# Refining a helical minibinder against an archaeal DUF371 protein

The target was an archaeal protein containing a DUF371 domain. The sequence used, which may represent just one domain, was: MELTITIHGKGHPNIKSTHKTTLEITKDDYLTPKGDCIIGIKADKSMADFSEEIREKIRSSDKIIVELIIGNLKETIMGKGHKDLILNHPTDIVIRKSNFICPRTLMINSDKSAKDLNREIVERLKKGEDLIFKIII

Its binding site combined several loops with a few strand residues and presented aromatic side chains amid charges of both signs. The starting minibinder had 65 residues: NEKEEEEKFDEMMDDFTQKFEQSGNEKVFFKMSEEMRKFVKDNKKLRKKFEKRAKEMMERYKQSQ

The two are predicted to dock like this:
């Protein structure tokens, strides 16, 4: 059975989306130019809001799909869960191309990082448009 | 093995740097430094590497204030 978790966030003028190995959304309400992995702020949920059932589903998934939706544009990112994922960080959600696991990590072995996003999507995020971050497991 | 430990160190260090520099918050620096010190506790080479990079990071932060 497929489960979907939907998180709403916002763009910001300082979004660069240039980090080569990660992509992040955060509940934080600020972004400086140094946050080059962050593609959305003011997220309405964090991994602390996940139920334990959702966490176990993520950990056991060999394919996790994340859809980024900005108006009529959509980007699809694929990665994997892992049994050692912690999935409880209070503010940050990080997608990693590597297999590095820390409390901020949602999924590993991602096919895309912030650098890989369609630049049209990034330009709209830089204008402050709303973002939907949808996790499909 | 030693190569895998160094790779994990590099990624932890990158994560630390990004989080601290984005936050501009010294409390983040000290909290994440504690985590890094636990990781490198038994590895003198990585401990020295961490302390050098952490010092440089804080110096850059102070210059930007």

The binder's first helix lay across this site, running from the target's F100, past its R96, R104 and H19, to the loop spanning its Y30 to I38. Each design was compared with the parent, meaning the best design up to that point. All structures and binding effects described here came from computation rather than experiment.

## D15N

Binder D15, in the first helix, formed salt bridges with the target's R96 and R104 and rested against its F100. Replacing it with asparagine was computed to be unfavorable, so the parent stayed. N15 still hydrogen-bonded to both arginines and touched F100. Asparagine has nearly the shape of aspartate but no charge, which suggested that the charge itself mattered.

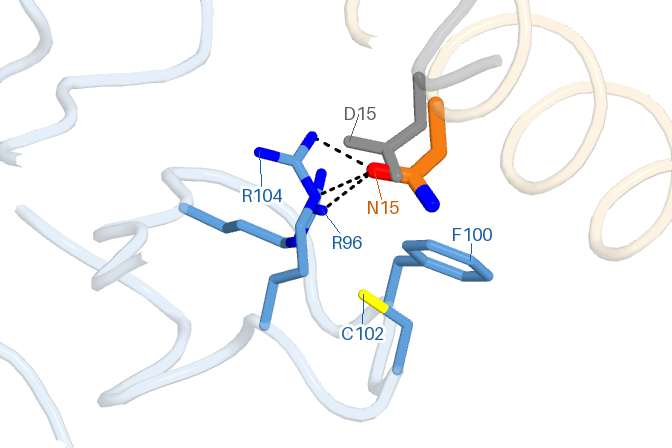
D15N near target R96, F100 and R104, with the old side chain in gray, the new one in orange and target residues in blue. In every panel, a dashed line is a polar contact in that particular model; a bond that most other predictions lack is treated as absent in the text.

## M36G

Binder M36, in the second helix, had no lasting contact with the target. Glycine here was computed to be favorable, and this design became the parent. G36 made no steady contact either, but binder F39 now leaned on target F100, while binder D15 no longer did. Glycine usually destabilizes helices, but removing the methionine may have let F39 settle against the target's ring.

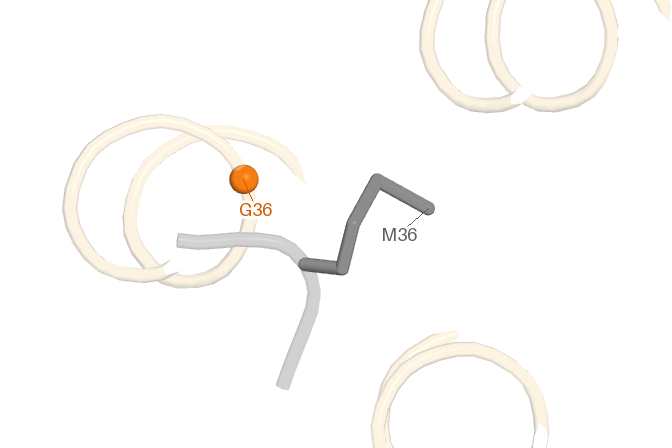
M36G, with no target residue near enough to draw.

## S23R and E35P

Binder S23, in the first helix, grazed target Y30, and binder E35, in the second, had started out against target P103. Together, these substitutions were computed to be strongly unfavorable and were discarded. No reliable binding pose emerged. Arginine could have crowded the site and proline could have distorted its helix, but their effects could not be separated.

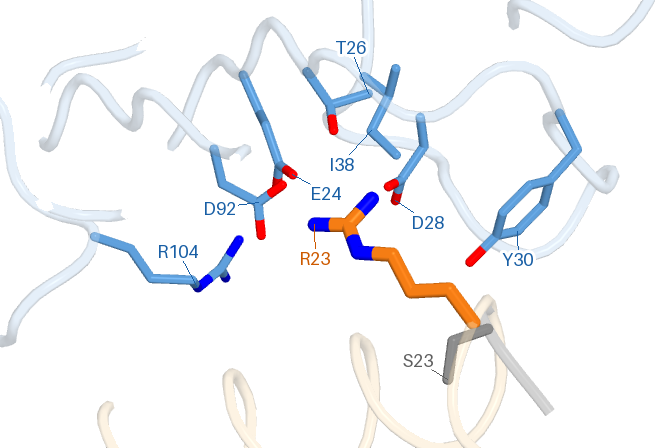
S23R, with the variant laid onto the parent's pose, near target D28, Y30 and R104.

## M12I

Binder M12 lay against the ring of target F100. The computed effect of isoleucine was unfavorable, and methionine stayed. I12 touched the same ring, so the contacts alone did not explain the loss. A flexible, unbranched side chain may have fitted the aromatic surface better than a β-branched one.

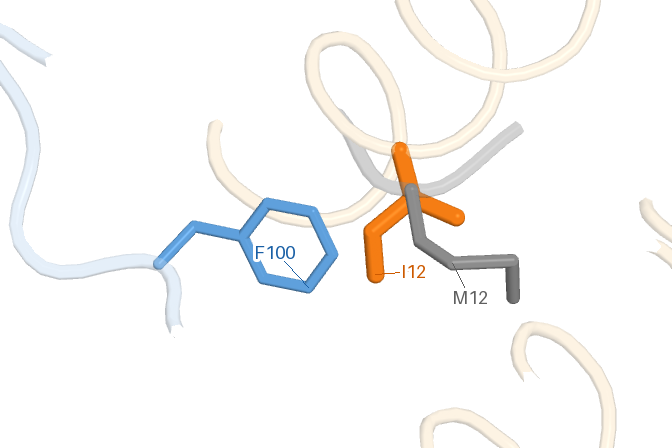
M12I beside target F100.

## D15K

This design put lysine in place of binder D15, the partner of target R96 and R104. It was computed to be highly unfavorable and was dropped. The binder could no longer be placed with confidence, probably because a positive charge now faced the arginines. Reversing the charge had cost more than removing it.

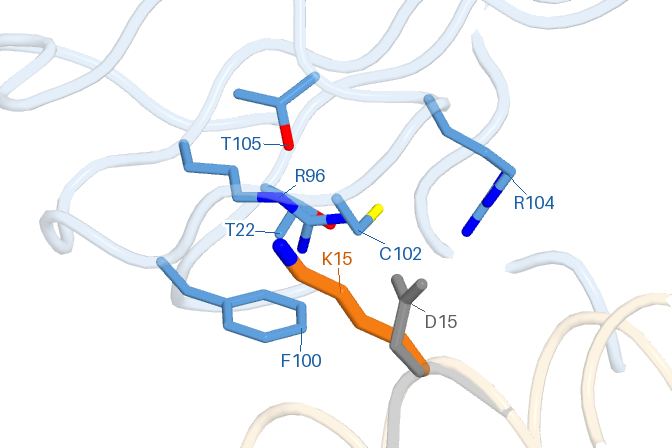
D15K, with the variant laid onto the parent's pose, near target R96, F100 and R104.

## E21L and Q22N

Binder E21 only brushed target K34. Binder Q22 hydrogen-bonded to the target backbone at Y30, T32 and G35 and to the T32 side chain, and nestled against L31 and I38. The pair was computed to be strongly unfavorable, leaving the parent unchanged.

L21 lay against target K34, both new residues bonded to target T32 through their backbones, and binder Q18 reached the backbone of target D36. Glutamine's side-chain hydrogen bonds were gone, but neither substitution could be blamed individually.

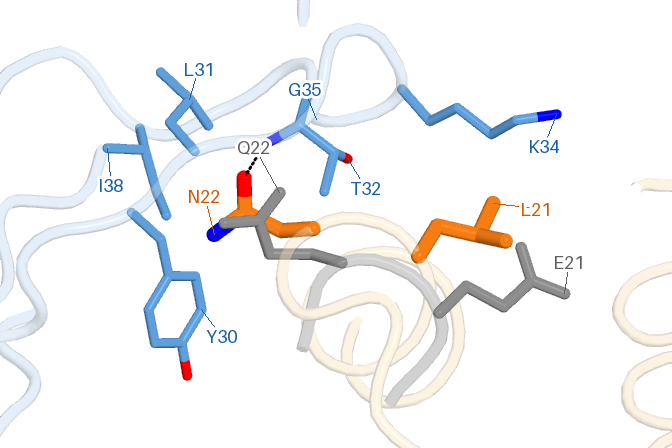
Q22N and E21L near target Y30, T32, K34 and G35.

## M12K

Lysine replaced binder M12, the nonpolar neighbor of target F100. The result was computed to be very unfavorable and was rejected. K12 still touched the ring, and binder E21 moved against target K34. Placing a charge in a hydrophobic contact probably carried a desolvation cost that isoleucine had avoided.

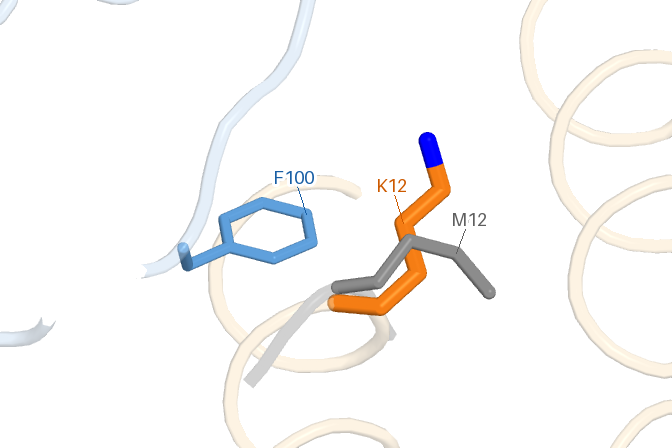
M12K beside target F100.

## D15E and Q18E

Binder D15 paired with the target's R96 and R104, while binder Q18 rested on target H19 and hydrogen-bonded to target D36. Making both glutamate was computed to be severely unfavorable, and neither was kept. The complex had no dependable pose. E15 may have been too long for the arginines, or E18 may have been repelled by D36.

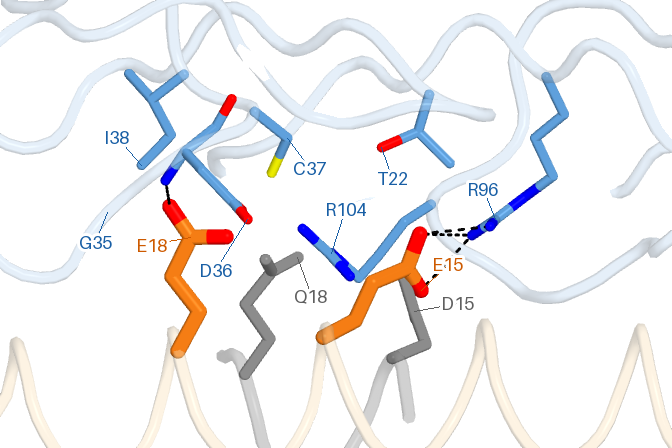
Q18E and D15E near target D36, R96 and R104.

## Q22N and M32H

Binder Q22 gripped the target's Y30 to I38 loop, and binder M32, in the second helix, made marginal contact with target R104. This combination was computed to be strongly unfavorable and was set aside. N22 bonded to target T32 and D36, binder S23 settled against target Y30, and H32 skimmed target H89, D92 and R104. These contacts offered no clear reason for so large a loss.

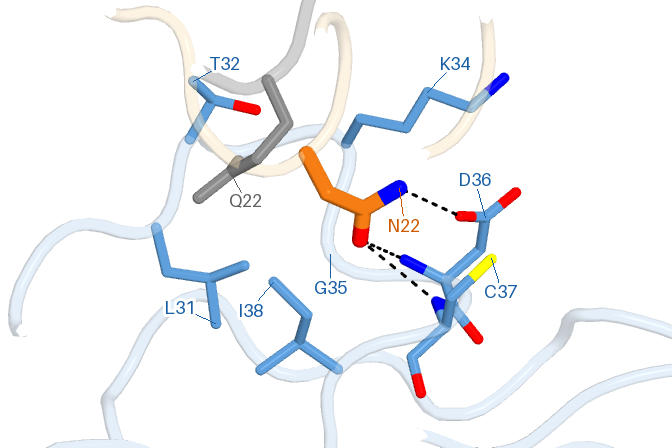
Q22N near target L31, T32, G35 and D36.

## Q22N

Here binder Q22, with its hydrogen bonds to target Y30, T32 and G35, was the only residue changed. Asparagine was computed to be favorable and was carried into a new parent. N22 focused its hydrogen bonding on the backbone and side chain of T32. Binder K8, E21 and S23 also came to rest on target F100, K34 and Y30, respectively.

The shorter amide may have let the helix sit closer. The earlier losses with Q22N therefore seemed to come from E21L and M32H, or from their interplay with it.

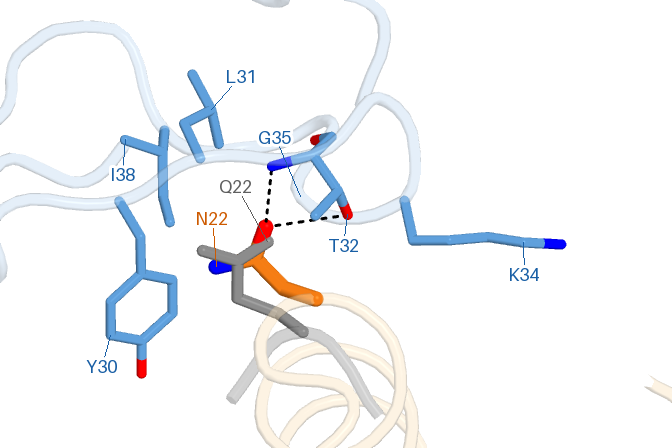
Q22N near target Y30, L31, T32 and G35.

## R53D

Binder R53, in the third helix, made no steady contact with the target. Aspartate there was computed to be highly unfavorable, so arginine remained. No trustworthy pose was found, which interface contacts could not explain. Aspartate is a poor helix former, and the charge reversal may have disturbed the binder's own fold.

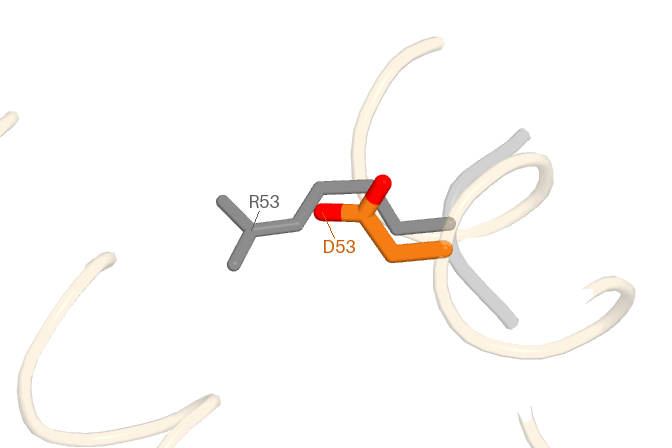
R53D, with no target residue close enough to show.

## E21R

Binder E21 lay against target K34. Arginine in its place was computed to be strongly unfavorable and was not retained. R21 bonded through its backbone to target T32 but left K34. Binder N22 added contacts, yet binder E11 lost its salt bridge to target R96, D14 its hydrogen bond to target H19, and Q18 its contact with target C37. Repulsion from K34 may have shifted the whole helix.

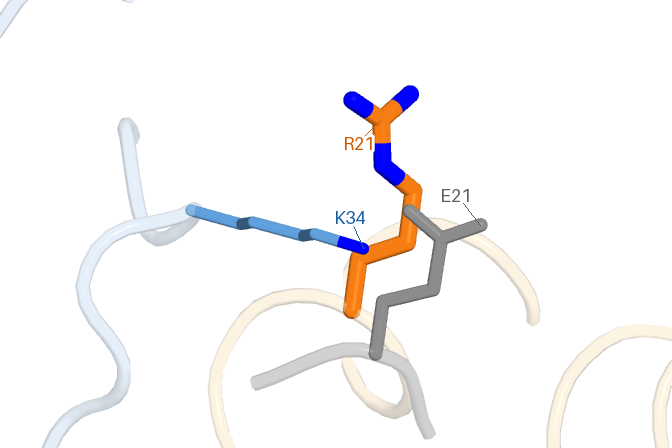
E21R beside target K34.

## K8M and E11S

Binder K8 and E11 both touched target F100, and E11 also paired with target R96 and hydrogen-bonded to target S98. The double substitution was computed to be unfavorable, and the parent stood. M8 moved to target N99, while S11 kept S98 and F100 but had no salt bridge. Binder Q18 traded its hydrogen bond to target H19 for one to the backbone of target D36. The missing charge pair was a plausible cause, though it was not isolated.

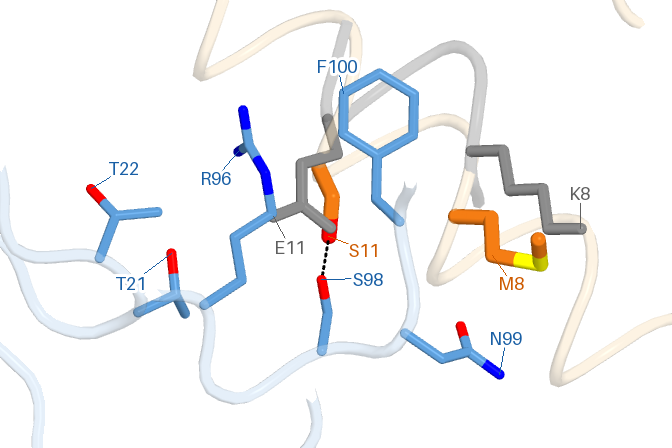
E11S and K8M near target R96, S98, N99 and F100.

## Q18I and E21L

Binder Q18 hydrogen-bonded to target H19 and touched target C37, while binder E21 rested on target K34. This pair was computed to be favorable and became the parent. I18 lay against H19 without a hydrogen bond, L21 lay along K34, and binder N22 now touched K34 too.

Nonpolar side chains may have suited the histidine ring and the lysine's hydrocarbon stem, although neither earned the credit alone. L21 with N22 had fared badly when binder position 18 was glutamine, suggesting that these neighbors acted together.

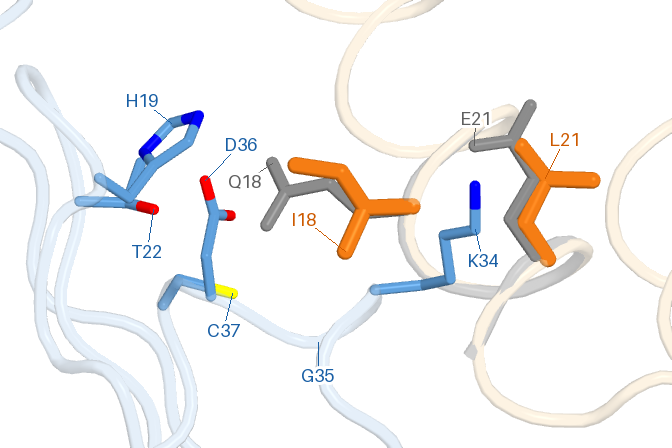
Q18I and E21L near target H19, K34 and C37.

## R47E

Binder R47, in the third helix, had no persistent target contact. The charge reversal was computed to be about neutral, and the parent was retained. E47 also stayed clear of the target, consistent with a tolerant position outside the interface.

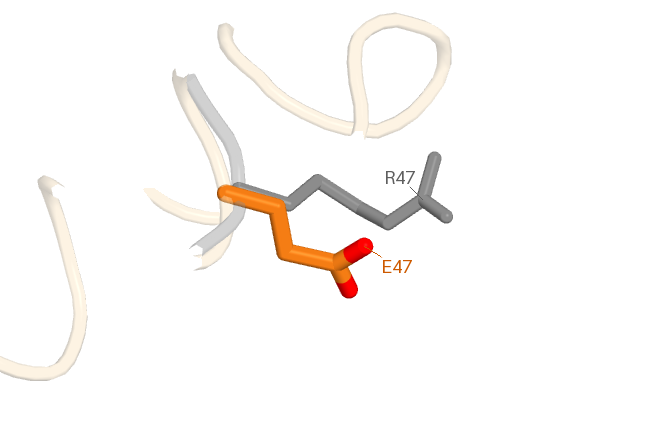
R47E, with no target residue within drawing range.

## E11K

Binder E11 engaged target R96, S98 and F100. For lysine, the computed effect was strongly unfavorable, and glutamate stayed. The binder lacked a credible pose. As at binder position 15, attraction to an arginine had probably turned into repulsion.

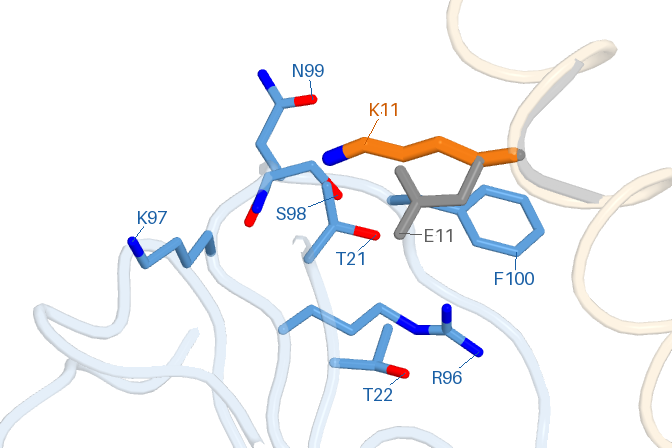
E11K, with the variant laid onto the parent's pose, near target R96, S98 and F100.

## E35D

Binder E35 only just reached target P103. Shortening it to aspartate was computed to make little difference and was not adopted. D35 had no steady target contact, so that glancing touch had apparently contributed little.

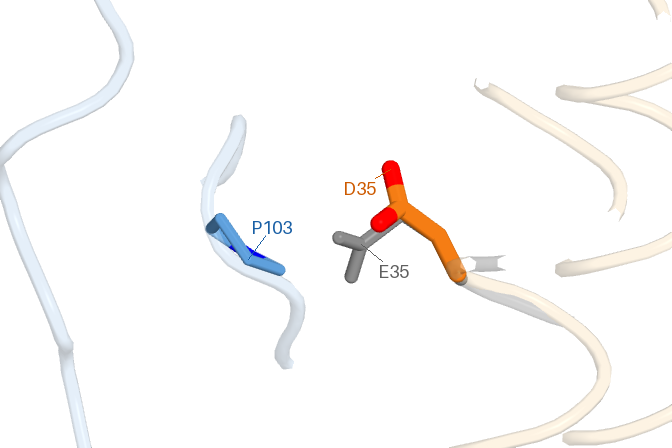
E35D near target P103.

## K8N and N43D

Binder K8 rested on target F100, while binder N43 sat in a loop without steady target contact. The pair was computed to be essentially neutral, so the parent was kept. N8 still touched F100 and D43 stayed off the target, suggesting that neither original side chain was essential.

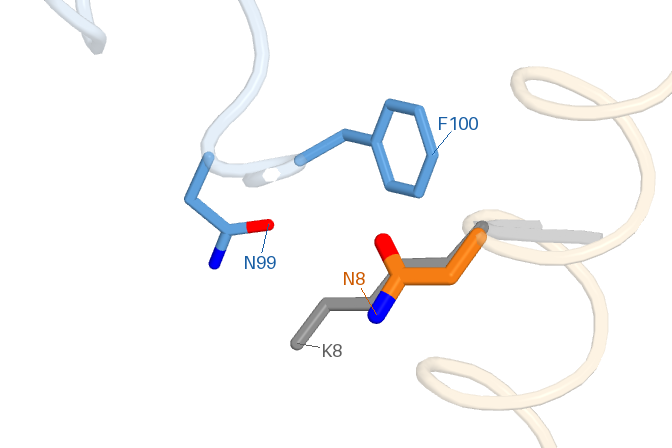
K8N near target N99 and F100.

## The final design

The best design carried Q18I, E21L, Q22N and M36G: NEKEEEEKFDEMMDDFTIKFLNSGNEKVFFKMSEEGRKFVKDNKKLRKKFEKRAKEMMERYKQSQ

It was computed to be far more favorable than the starting binder, and its interface was predicted with confidence.

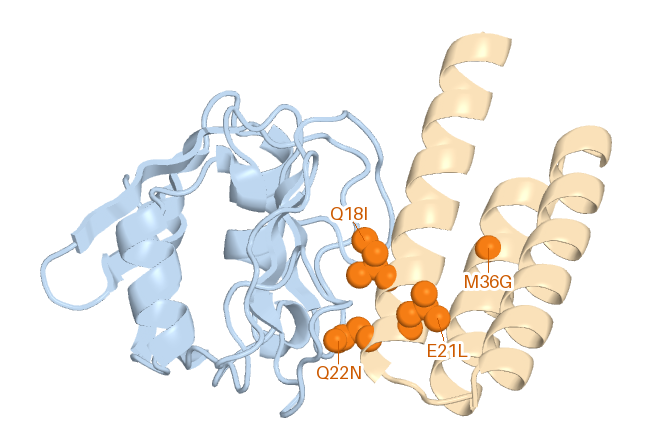
The final complex, with the target in pale blue, the binder in pale orange and side chains that differ from the start as orange spheres.

## What this target wants from a binder

The predictions favored a helix presenting acidic side chains to the target's arginines: binder E11 to R96, and binder D15 to both R96 and R104. Around target F100, they favored nonpolar packing from a flexible M12 and from F39, which arrived when binder position 36 became glycine.

Farther along, they favored the nonpolar pair I18 and L21 against target H19 and K34, with the short amide of binder N22 bonding to target T32. Binder D14 bonded to target H19, and binder K19 paired with target E24, D28 and D92, although neither was varied.

The predictions argued against positive charge at binder positions 11, 12, 15 and 21, a neutral amide at 15, isoleucine at 12 and aspartate at 53. They also favored judging neighboring substitutions in combination, since the same residue could appear in both a much poorer design and a better one.